# Mutational analysis of an antibody Fv against a FeoA domain-containing protein

The target is a bacterial FeoA domain-containing protein. Its site combines exposed, partly hydrophobic strands with neighbouring loops and a helix.

Target sequence: MPLTKLETGGKARIAELSGERRYLSRITSIGLNVGCEIEMMQNVKSCPLLVYGRDTMIALNRAESDHILVEVL

Starting Fv: VH: EVQLVQSGAEVKKPGASVKVSCKASGYTSTNYVIHWVRQAPGQGLEWIGYIARKHNKGTYRRKFQGRVTMTADTSTSTVYMELSSLRSEDTAVYYCARLLEFEDGLAYWGQGTLVTVSS VL: DVQVTQSPSSLSASVGDRVTITCRSSQSLQMENGGDLLSWYLHKPGKAPQLLIYEASSRASGVPDRFSGSGSGTDFTLTISSLQPEDFATYYCQQGFAFPFTFGQGTKVEIK

Modelled complex:
């Protein structure tokens, strides 16, 4: 499922990254690789997503996050 | 307006448990986690953990792992924090709190619940 | 755990004075594509903490503009430009970058 559909408090693993090569490079450089476990800390409509992954908070814009597919844990 | 209303003060003996409630009203949705923070007399603020209300799942600071349990009752918009095996150093004011809608700051706080563990 | 350390632990000042409190983090609090996750609170005995500043420099709703936050990375400052009688309290910084959330030890501001 798209990361933007993960509710606050949900835990998931990144299953697939899609989109343009520059976008994929940026997402992986901030530490969000396939297999990375994350928790949705804040998912409020019209706002950036706040996720906890790799022992830190990470801000993601919503448009980019539609291309991050996760497997709910 | 978002309000967090906590249960009243408690006096407990060492070894007992305490369960503090925090009822949300106003525009607080189940899409927000509830954090718990305490302050012992003469001490600073100490984060305990949070509960994801919709998933009824708590995440706890390591020092409290095994002694704290957080639960949620979404039908009453209430969360609970239970602390077991109480010791005198658990005497503190316990607060529930929620993040600001679009930012990271804890903007909404309950009024606090004094828990006294008398030796 | 991320440690945050405040300085000073206490201070005395007069009404109208400029007060500066610093907070130092053991690691950077800056998000990769966002701001610095450092908040400031005012706390008075018998009351809940009050959020003053979030994201290092953003003033919370209803907070007077004499309160300002600055800094980035590991070094942060809360400034009260003209101290008022209602401002004597204990002030805390708090990092929200990594769990567990941690607070500074507090700075008690006393009016003389």
């Amino acid at each position: 499922m798209p990361l933007t559909k993960l509710e606050t408090g949900g835990k998931a693993r990144i299953a697939e990254l899609s989109g343009e090569r520059r976008y994929l490079s940026r997402i992986t450089s901030i530490g969000l690789n396939v297999g990375c476990e994350i928790e949705m800390m804040q998912n409020v409509k019209s706002c950036p997503l706040l996720v906890y992954g790799r022992d830190t908070m990470i801000a993601l814009n919503r448009a980019e996050s539609d291309h991050i597919l996760v497997e709910v844990l | 307006e978002v309000q967090l209303v906590q249960s009243g003060a408690e006096v407990k003996k060492p070894g007992a448990s305490v369960k503090v409630s925090c009822k949300a009203s106003g525009y607080t949705s189940t899409n927000y986690v509830i954090h718990w923070v305490r302050q012992a007399p003469g001490q600073g603020l100490e984060w305990i953990g949070y509960i994801a209300r919709k998933h009824n799942k708590g995440t706890y600071r390591r020092k409290f792992q095994g002694r704290v349990t957080m639960t949620a009752d979404t039908s009453t918009s209430t969360v609970y924090m239970e602390l077991s095996s109480l010791r005198s150093e658990d005497t503190a004011v316990y607060y529930c709190a929620r993040l600001l809608e679009f930012e990271d700051g804890l903007a909404y706080w309950g009024q606090g619940t004094l828990v006294t563990v008398s030796s | 755990d991320v440690q945050v350390t405040q300085s000073p632990s206490s201070l005395s000042a007069s009404v109208g004075d400029r007060v500066t409190i610093t907070c130092r983090s053991s690691q950077s609090l800056q998000m990769e594509n966002g701001g610095d996750l450092l908040s400031w609170y005012l706390h008075k005995p018998g009351k809940a903490p009050q959020l003053l500043i979030y994201e290092a420099s953003s003033r919370a709703s209803g907070v007077p503009d004499r309160f300002s936050g600055s800094g980035s990375g590991t070094d942060f400052t809360l400034t009260i430009s003209s101290l008022q009688p209602e401002d004597f309290a204990t002030y805390y910084c708090q990092q929200g970058f990594a769990f567990p959330f941690t607070f500074g030890q507090g700075t008690k501001v006393e009016i003389k």

Numbering is sequential along each chain. Binder residues are marked VH or VL, and unmarked residues belong to the target. Each design is compared with the template, the best design so far. All structures and binding effects are computed and await experimental testing.

## 1. VL F97L

VL Phe97, in CDR-L3, rests against Thr56 and shares a backbone hydrogen bond with Met57. Given F97L, the model expects diminished binding. No reliable pose emerges, but leucine may cover Thr56 less well than a longer or flatter side chain.

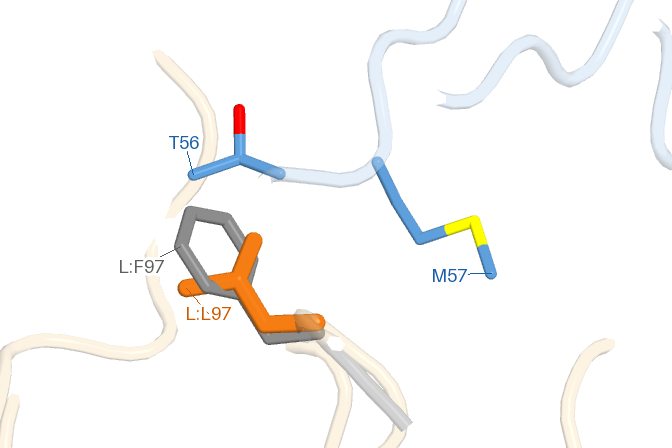
VL F97L overlaid on the template pose beside Thr56 and Met57, with the old side chain gray, the new orange and target residues blue. The close-ups each come from a single predicted structure, whose polar contacts are dashed; only those that persist from model to model count as bonds in the text.

## 2. VH L100H

VH Leu100, in CDR-H3, only grazes Gln42. The L100H variant is predicted to bind more tightly and becomes the template. VH His100 makes a backbone hydrogen bond to Gln42, suggesting that the new side chain helps indirectly, by positioning the loop.

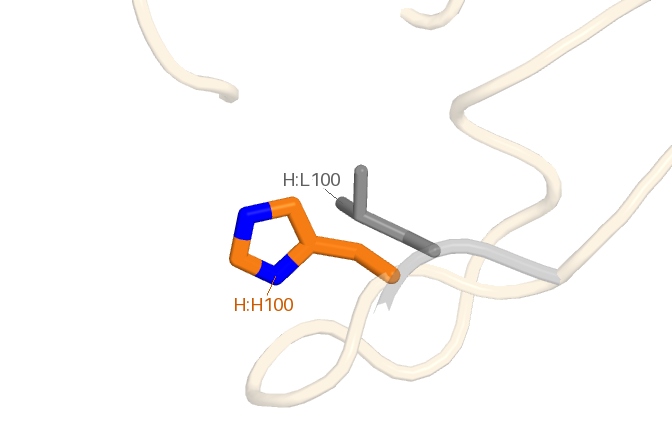
VH L100H, with no target residue near enough to be drawn.

## 3. VL F99P

VL Phe99, in CDR-L3, lies against Met41, Tyr52 and Met57, and its backbone hydrogen-bonds to Tyr52. The F99P mutation greatly decreases predicted affinity. The complex cannot be modelled with confidence, but proline removes both the aromatic ring and the backbone NH, probably disrupting packing and hydrogen bonding together.

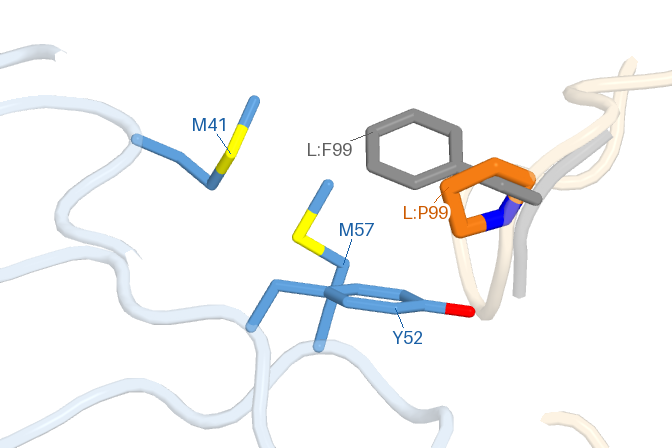
VL F99P overlaid on the template pose beside Met41, Tyr52 and Met57.

## 4. VL G96Y

VL Gly96, also in CDR-L3, makes marginal contact with Met57. Given G96Y, predicted binding drops sharply. No dependable pose is available; the ring may lack room, or the loop may need glycine's backbone freedom.

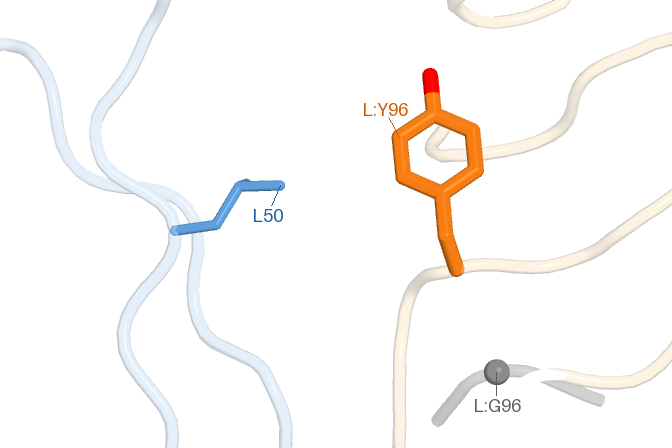
VL G96Y beside Leu50.

## 5. VH L99R

VH Leu99, in CDR-H3, lightly touches Gln42 and Leu50. In the L99R variant, modelled recognition is far poorer than in the template. The pose is uncertain, but a long, charged side chain plausibly fits badly beside hydrophobic Leu50.

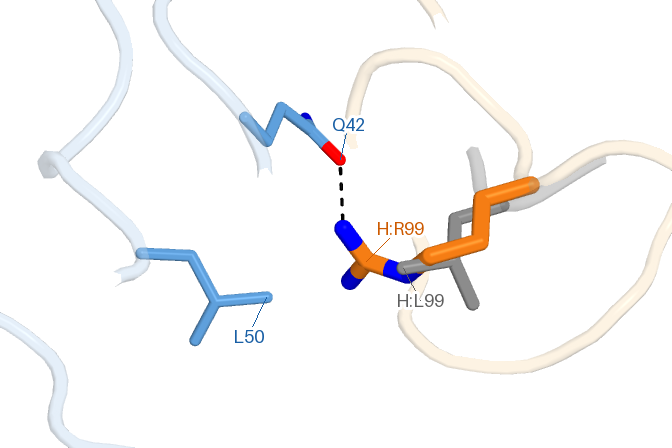
VH L99R beside Gln42 and Leu50.

## 6. VH Y32P

VH Tyr32, in CDR-H1, leans on Gln42 and Val44. Given Y32P, the model expects greatly diminished binding. It finds no convincing pose; proline probably cannot replace the ring's contacts and may also distort the loop.

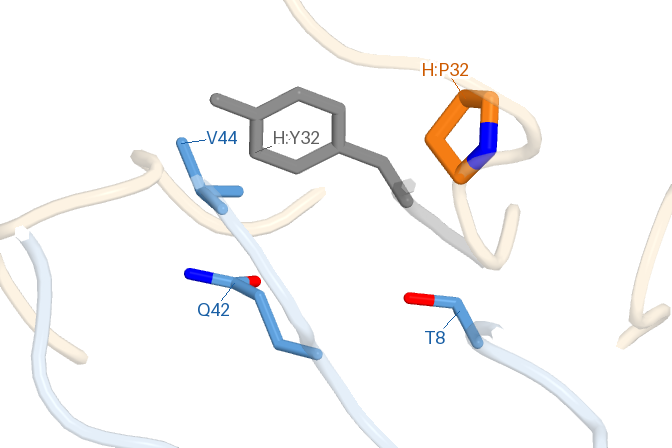
VH Y32P overlaid on the template pose beside Thr8, Gln42 and Val44.

## 7. VH D104F

VH Asp104, in CDR-H3, has no persistent target contact. The D104F variant is predicted to bind far more tightly and becomes the template. VH Phe104 settles against Leu50, so the gain probably comes from burying a hydrophobic surface that a carboxylate cannot use.

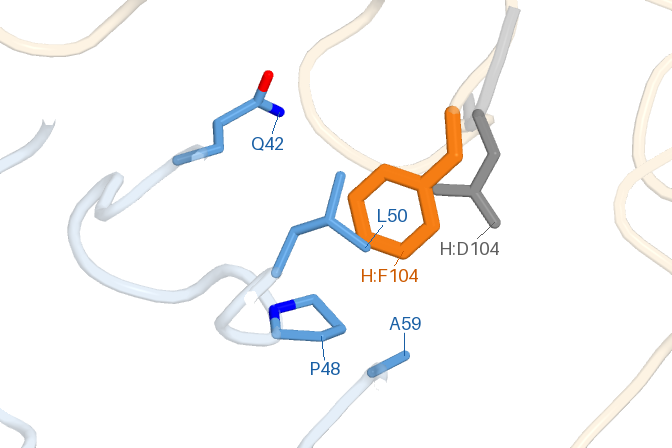
VH D104F beside Gln42, Pro48, Leu50 and Ala59.

## 8. VH Y32W + K54V + L99T

VH Tyr32 contacts Gln42 and Val44, VH Lys54 in CDR-H2 forms a salt bridge with Glu7, and VH Leu99 brushes Gln42 and Leu50. Together, these mutations greatly decrease predicted affinity.

VH Trp32 keeps the same partners and VH Thr99 hydrogen-bonds to Gln42, but VH Val54 loses the salt bridge. CDR-H3 contacts also shift: VH Glu101 gains Cys47 and VH Phe102 gains Pro48, while VH His100 loses its bond to Gln42 and VH Phe104 leaves Leu50. The losses apparently outweigh the gains, although no single mutation can be blamed.

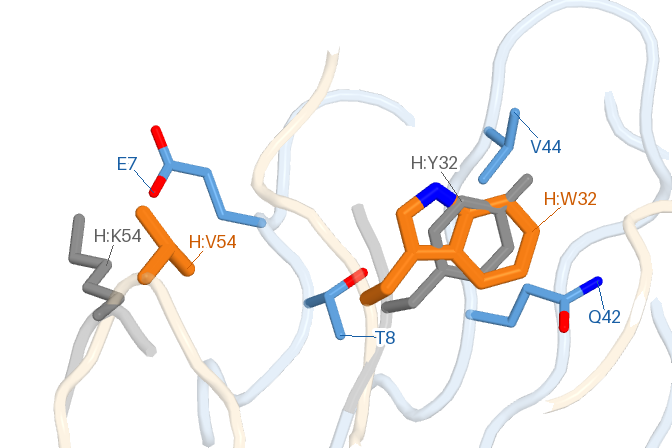
VH Y32W + K54V beside Glu7, Thr8, Gln42 and Val44.

## 9. VH H55Y

VH His55, in CDR-H2, covers Gly9 and Gly10 and hydrogen-bonds to their backbone. Given H55Y, predicted binding stays about level, and the template is retained. VH Tyr55 covers the same glycines without hydrogen bonding, suggesting that either flat ring suits this exposed backbone.

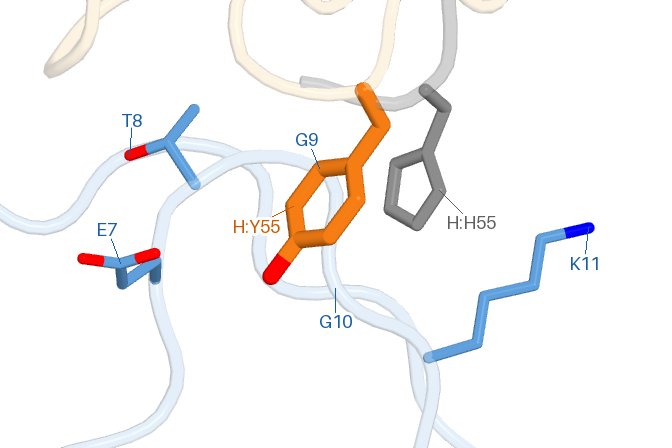
VH H55Y beside the target segment from Glu7 to Lys11.

## 10. VH R53P + VH K57S + VL N33F

VH Arg53 and VH Lys57, in CDR-H2, lack stable target contacts, while VL Asn33, in CDR-L1, touches Ile30 and hydrogen-bonds to the Ala59 backbone. In this variant, modelled recognition improves, and all three mutations enter the template.

VL Phe33 trades the hydrogen bond for packing against Tyr23, Arg26, Ile27 and Ile30 on the helix, and against Leu60. VH Pro53 makes no lasting contact, and VH Ser57 only skims Gly9. Filling the largely hydrophobic patch is a plausible explanation, but the mutations are not tested separately.

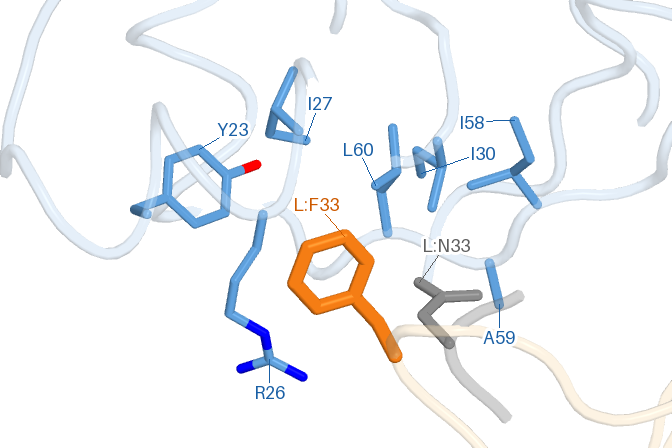
VL N33F beside Tyr23, Arg26, Ile27, Ile30, Ala59 and Leu60.

## 11. VH Y32P + VH H100P + VL F99L

VH Tyr32 contacts Gln42 and Val44, VH His100 bonds through its backbone to Gln42, and VL Phe99 spans Met41, Tyr52 and Met57. Given these mutations, the model expects much weaker binding.

VH Pro100 and VL Leu99 preserve their backbone bonds, but the leucine misses Met41 and VH Pro32 merely grazes Thr8. VH Asn31 loses its bond to Thr8 and VH Phe104 leaves Pro48, while VH Glu101 gains Val44. Lost aromatic packing is a likely cause, consistent with designs 3 and 6.

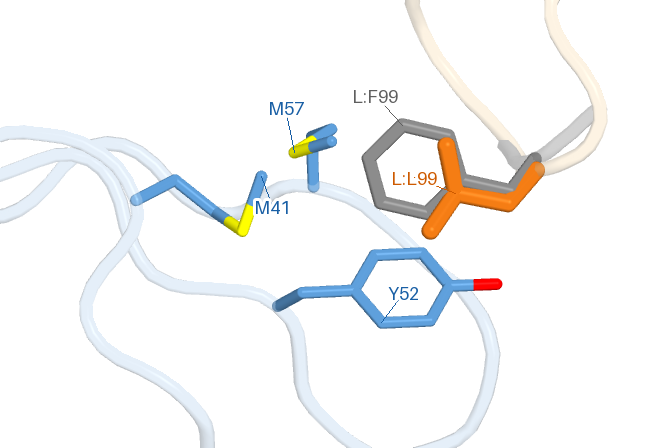
VL F99L beside Met41, Tyr52 and Met57.

## 12. VH E101D

VH Glu101, in CDR-H3, makes a backbone hydrogen bond to Gln42. The E101D mutation leaves predicted affinity essentially unaltered and is not adopted. VH Asp101 keeps the bond, which presumably depends little on side-chain length. Elsewhere, VH His55 loses the bond it makes to the Thr8 backbone in the current template, at no evident cost.

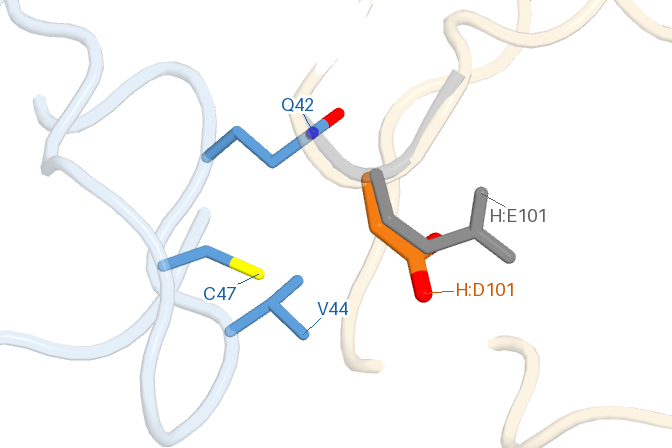
VH E101D beside Gln42, Val44 and Cys47.

## 13. VH A52K

VH Ala52, in CDR-H2, scarcely reaches Gly9. Given A52K, computed binding stays roughly level, so the template stands. VH Lys52 lies against Gly9, bonds to its backbone and forms a salt bridge with Glu39. These gains may be offset by repulsion from nearby Lys11 and loss of the bond between VH His55 and Thr8.

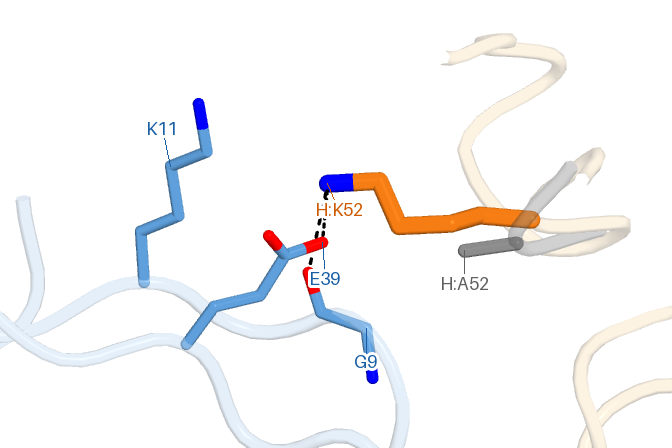
VH A52K beside Gly9, Lys11 and Glu39.

## 14. VH Y50F

VH Tyr50, in CDR-H2, hydrogen-bonds to Glu39 and rests on Glu39 and Met41. In the Y50F variant, predicted binding drops steeply. VH Phe50 preserves the packing but cannot make the bond; VH His55 also loses its Thr8 bond, and VH Phe104 its Pro48 contact. The hydroxyl probably matters because covering a carboxylate without supplying a polar partner is costly.

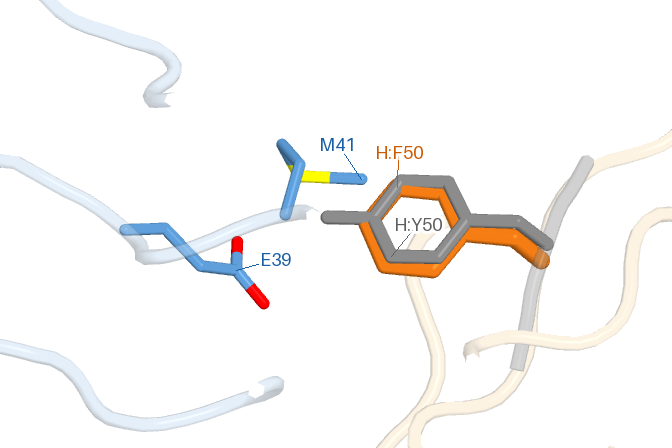
VH Y50F beside Glu39 and Met41.

## 15. VH N31D

VH Asn31, in CDR-H1, makes a backbone hydrogen bond to Thr8. In the N31D variant, modelled recognition about equals that of the template, which is kept. VH Asp31 retains the bond, although VH His55 loses its own to Thr8. A contact made by the main chain probably explains the tolerance of added charge.

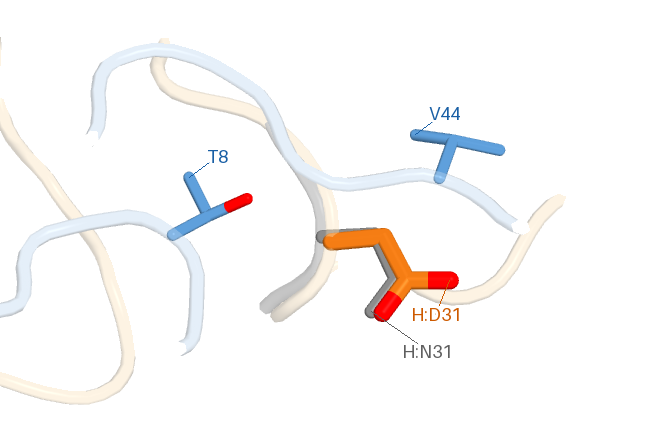
VH N31D beside Thr8 and Val44.

## 16. VH N31F + VH H55Y + VL F97R

VH Asn31 and VH His55 hydrogen-bond to Thr8, the latter also covering Gly9, while VL Phe97 contacts Thr56 and pairs with the Met57 backbone. Given these mutations, the model expects little change in binding, and none is carried forward.

VH Phe31 and VL Arg97 keep their backbone bonds, and VH Tyr55 lies along Thr8, Gly9 and Gly10 without hydrogen bonding. Packing on Thr56 disappears, as does contact between VL Phe33 and Ile30. The preserved backbone bonds may explain the tolerance, though opposing effects could also cancel.

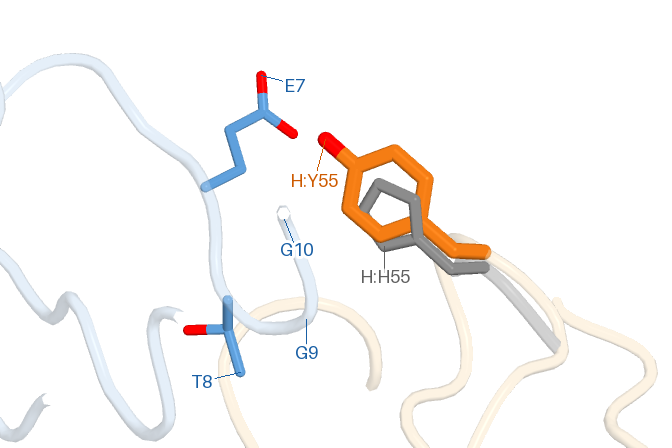
VH H55Y beside Glu7, Thr8, Gly9 and Gly10.

## 17. VH L99V + VL F99V + VL F101M

VH Leu99 brushes Gln42 and Leu50, VL Phe99 spans Met41, Tyr52 and Met57, and VL Phe101, in CDR-L3, also presses on Met57. The variant is predicted to bind far less tightly than the template.

VL Val99 retains only its packing and backbone bond with Tyr52. VL Met101 hardly reaches Met57, VH Val99 grazes Gln42 alone, and VL Phe33 loses Ile30. Uncovering the target's methionines probably contributes, but each mutation's share is unresolved.

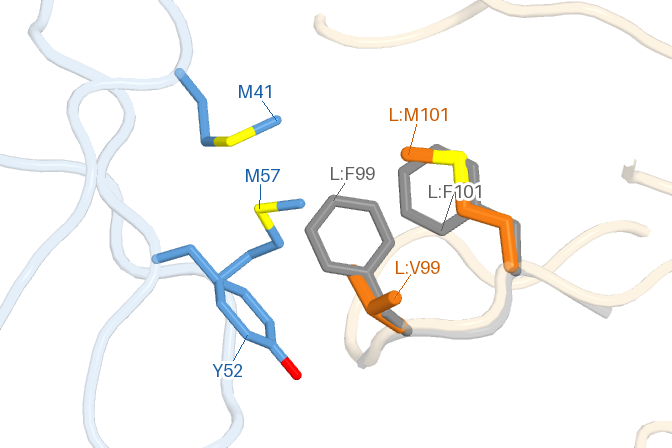
VL F99V + F101M beside Met41, Tyr52 and Met57.

## The final design and the target's preferences

Design 10 is the best overall, with far stronger predicted binding than the starting Fv and a confidently modelled interface. It carries VH R53P + K57S + L100H + D104F and VL N33F.

Final Fv: VH: EVQLVQSGAEVKKPGASVKVSCKASGYTSTNYVIHWVRQAPGQGLEWIGYIAPKHNSGTYRRKFQGRVTMTADTSTSTVYMELSSLRSEDTAVYYCARLHEFEFGLAYWGQGTLVTVSS VL: DVQVTQSPSSLSASVGDRVTITCRSSQSLQMEFGGDLLSWYLHKPGKAPQLLIYEASSRASGVPDRFSGSGSGTDFTLTISSLQPEDFATYYCQQGFAFPFTFGQGTKVEIK

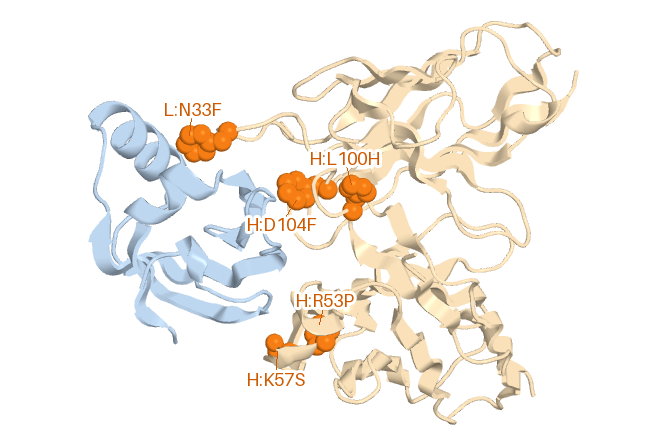
The final complex, with the target pale blue, the binder pale orange and side chains that differ from the start as orange spheres.

The predictions favor aromatic side chains over the target's hydrophobic surfaces: VL Phe99 on Met41, Tyr52 and Met57, VH Phe104 on Pro48 and Leu50, and VH Tyr32 by Val44. They also favor a hydroxyl at VH Tyr50 to pair with Glu39, and histidine over leucine at VH 100. VL Phe33 against the helix, VL Phe101 on Met57 and VH Lys54 opposite Glu7 appear useful, though they are varied only in combination.

Positions that bond through the backbone, such as VH 31 and VH 101, tolerate the substitutions tried without predicted gain, as do VH 52 and VH 55. The predictions disfavor proline at VH 32, smaller side chains at VL 99, leucine at VL 97, and replacing VL Gly96 with a bulky ring or VH Leu99 with arginine, however lightly those last two residues touch the target.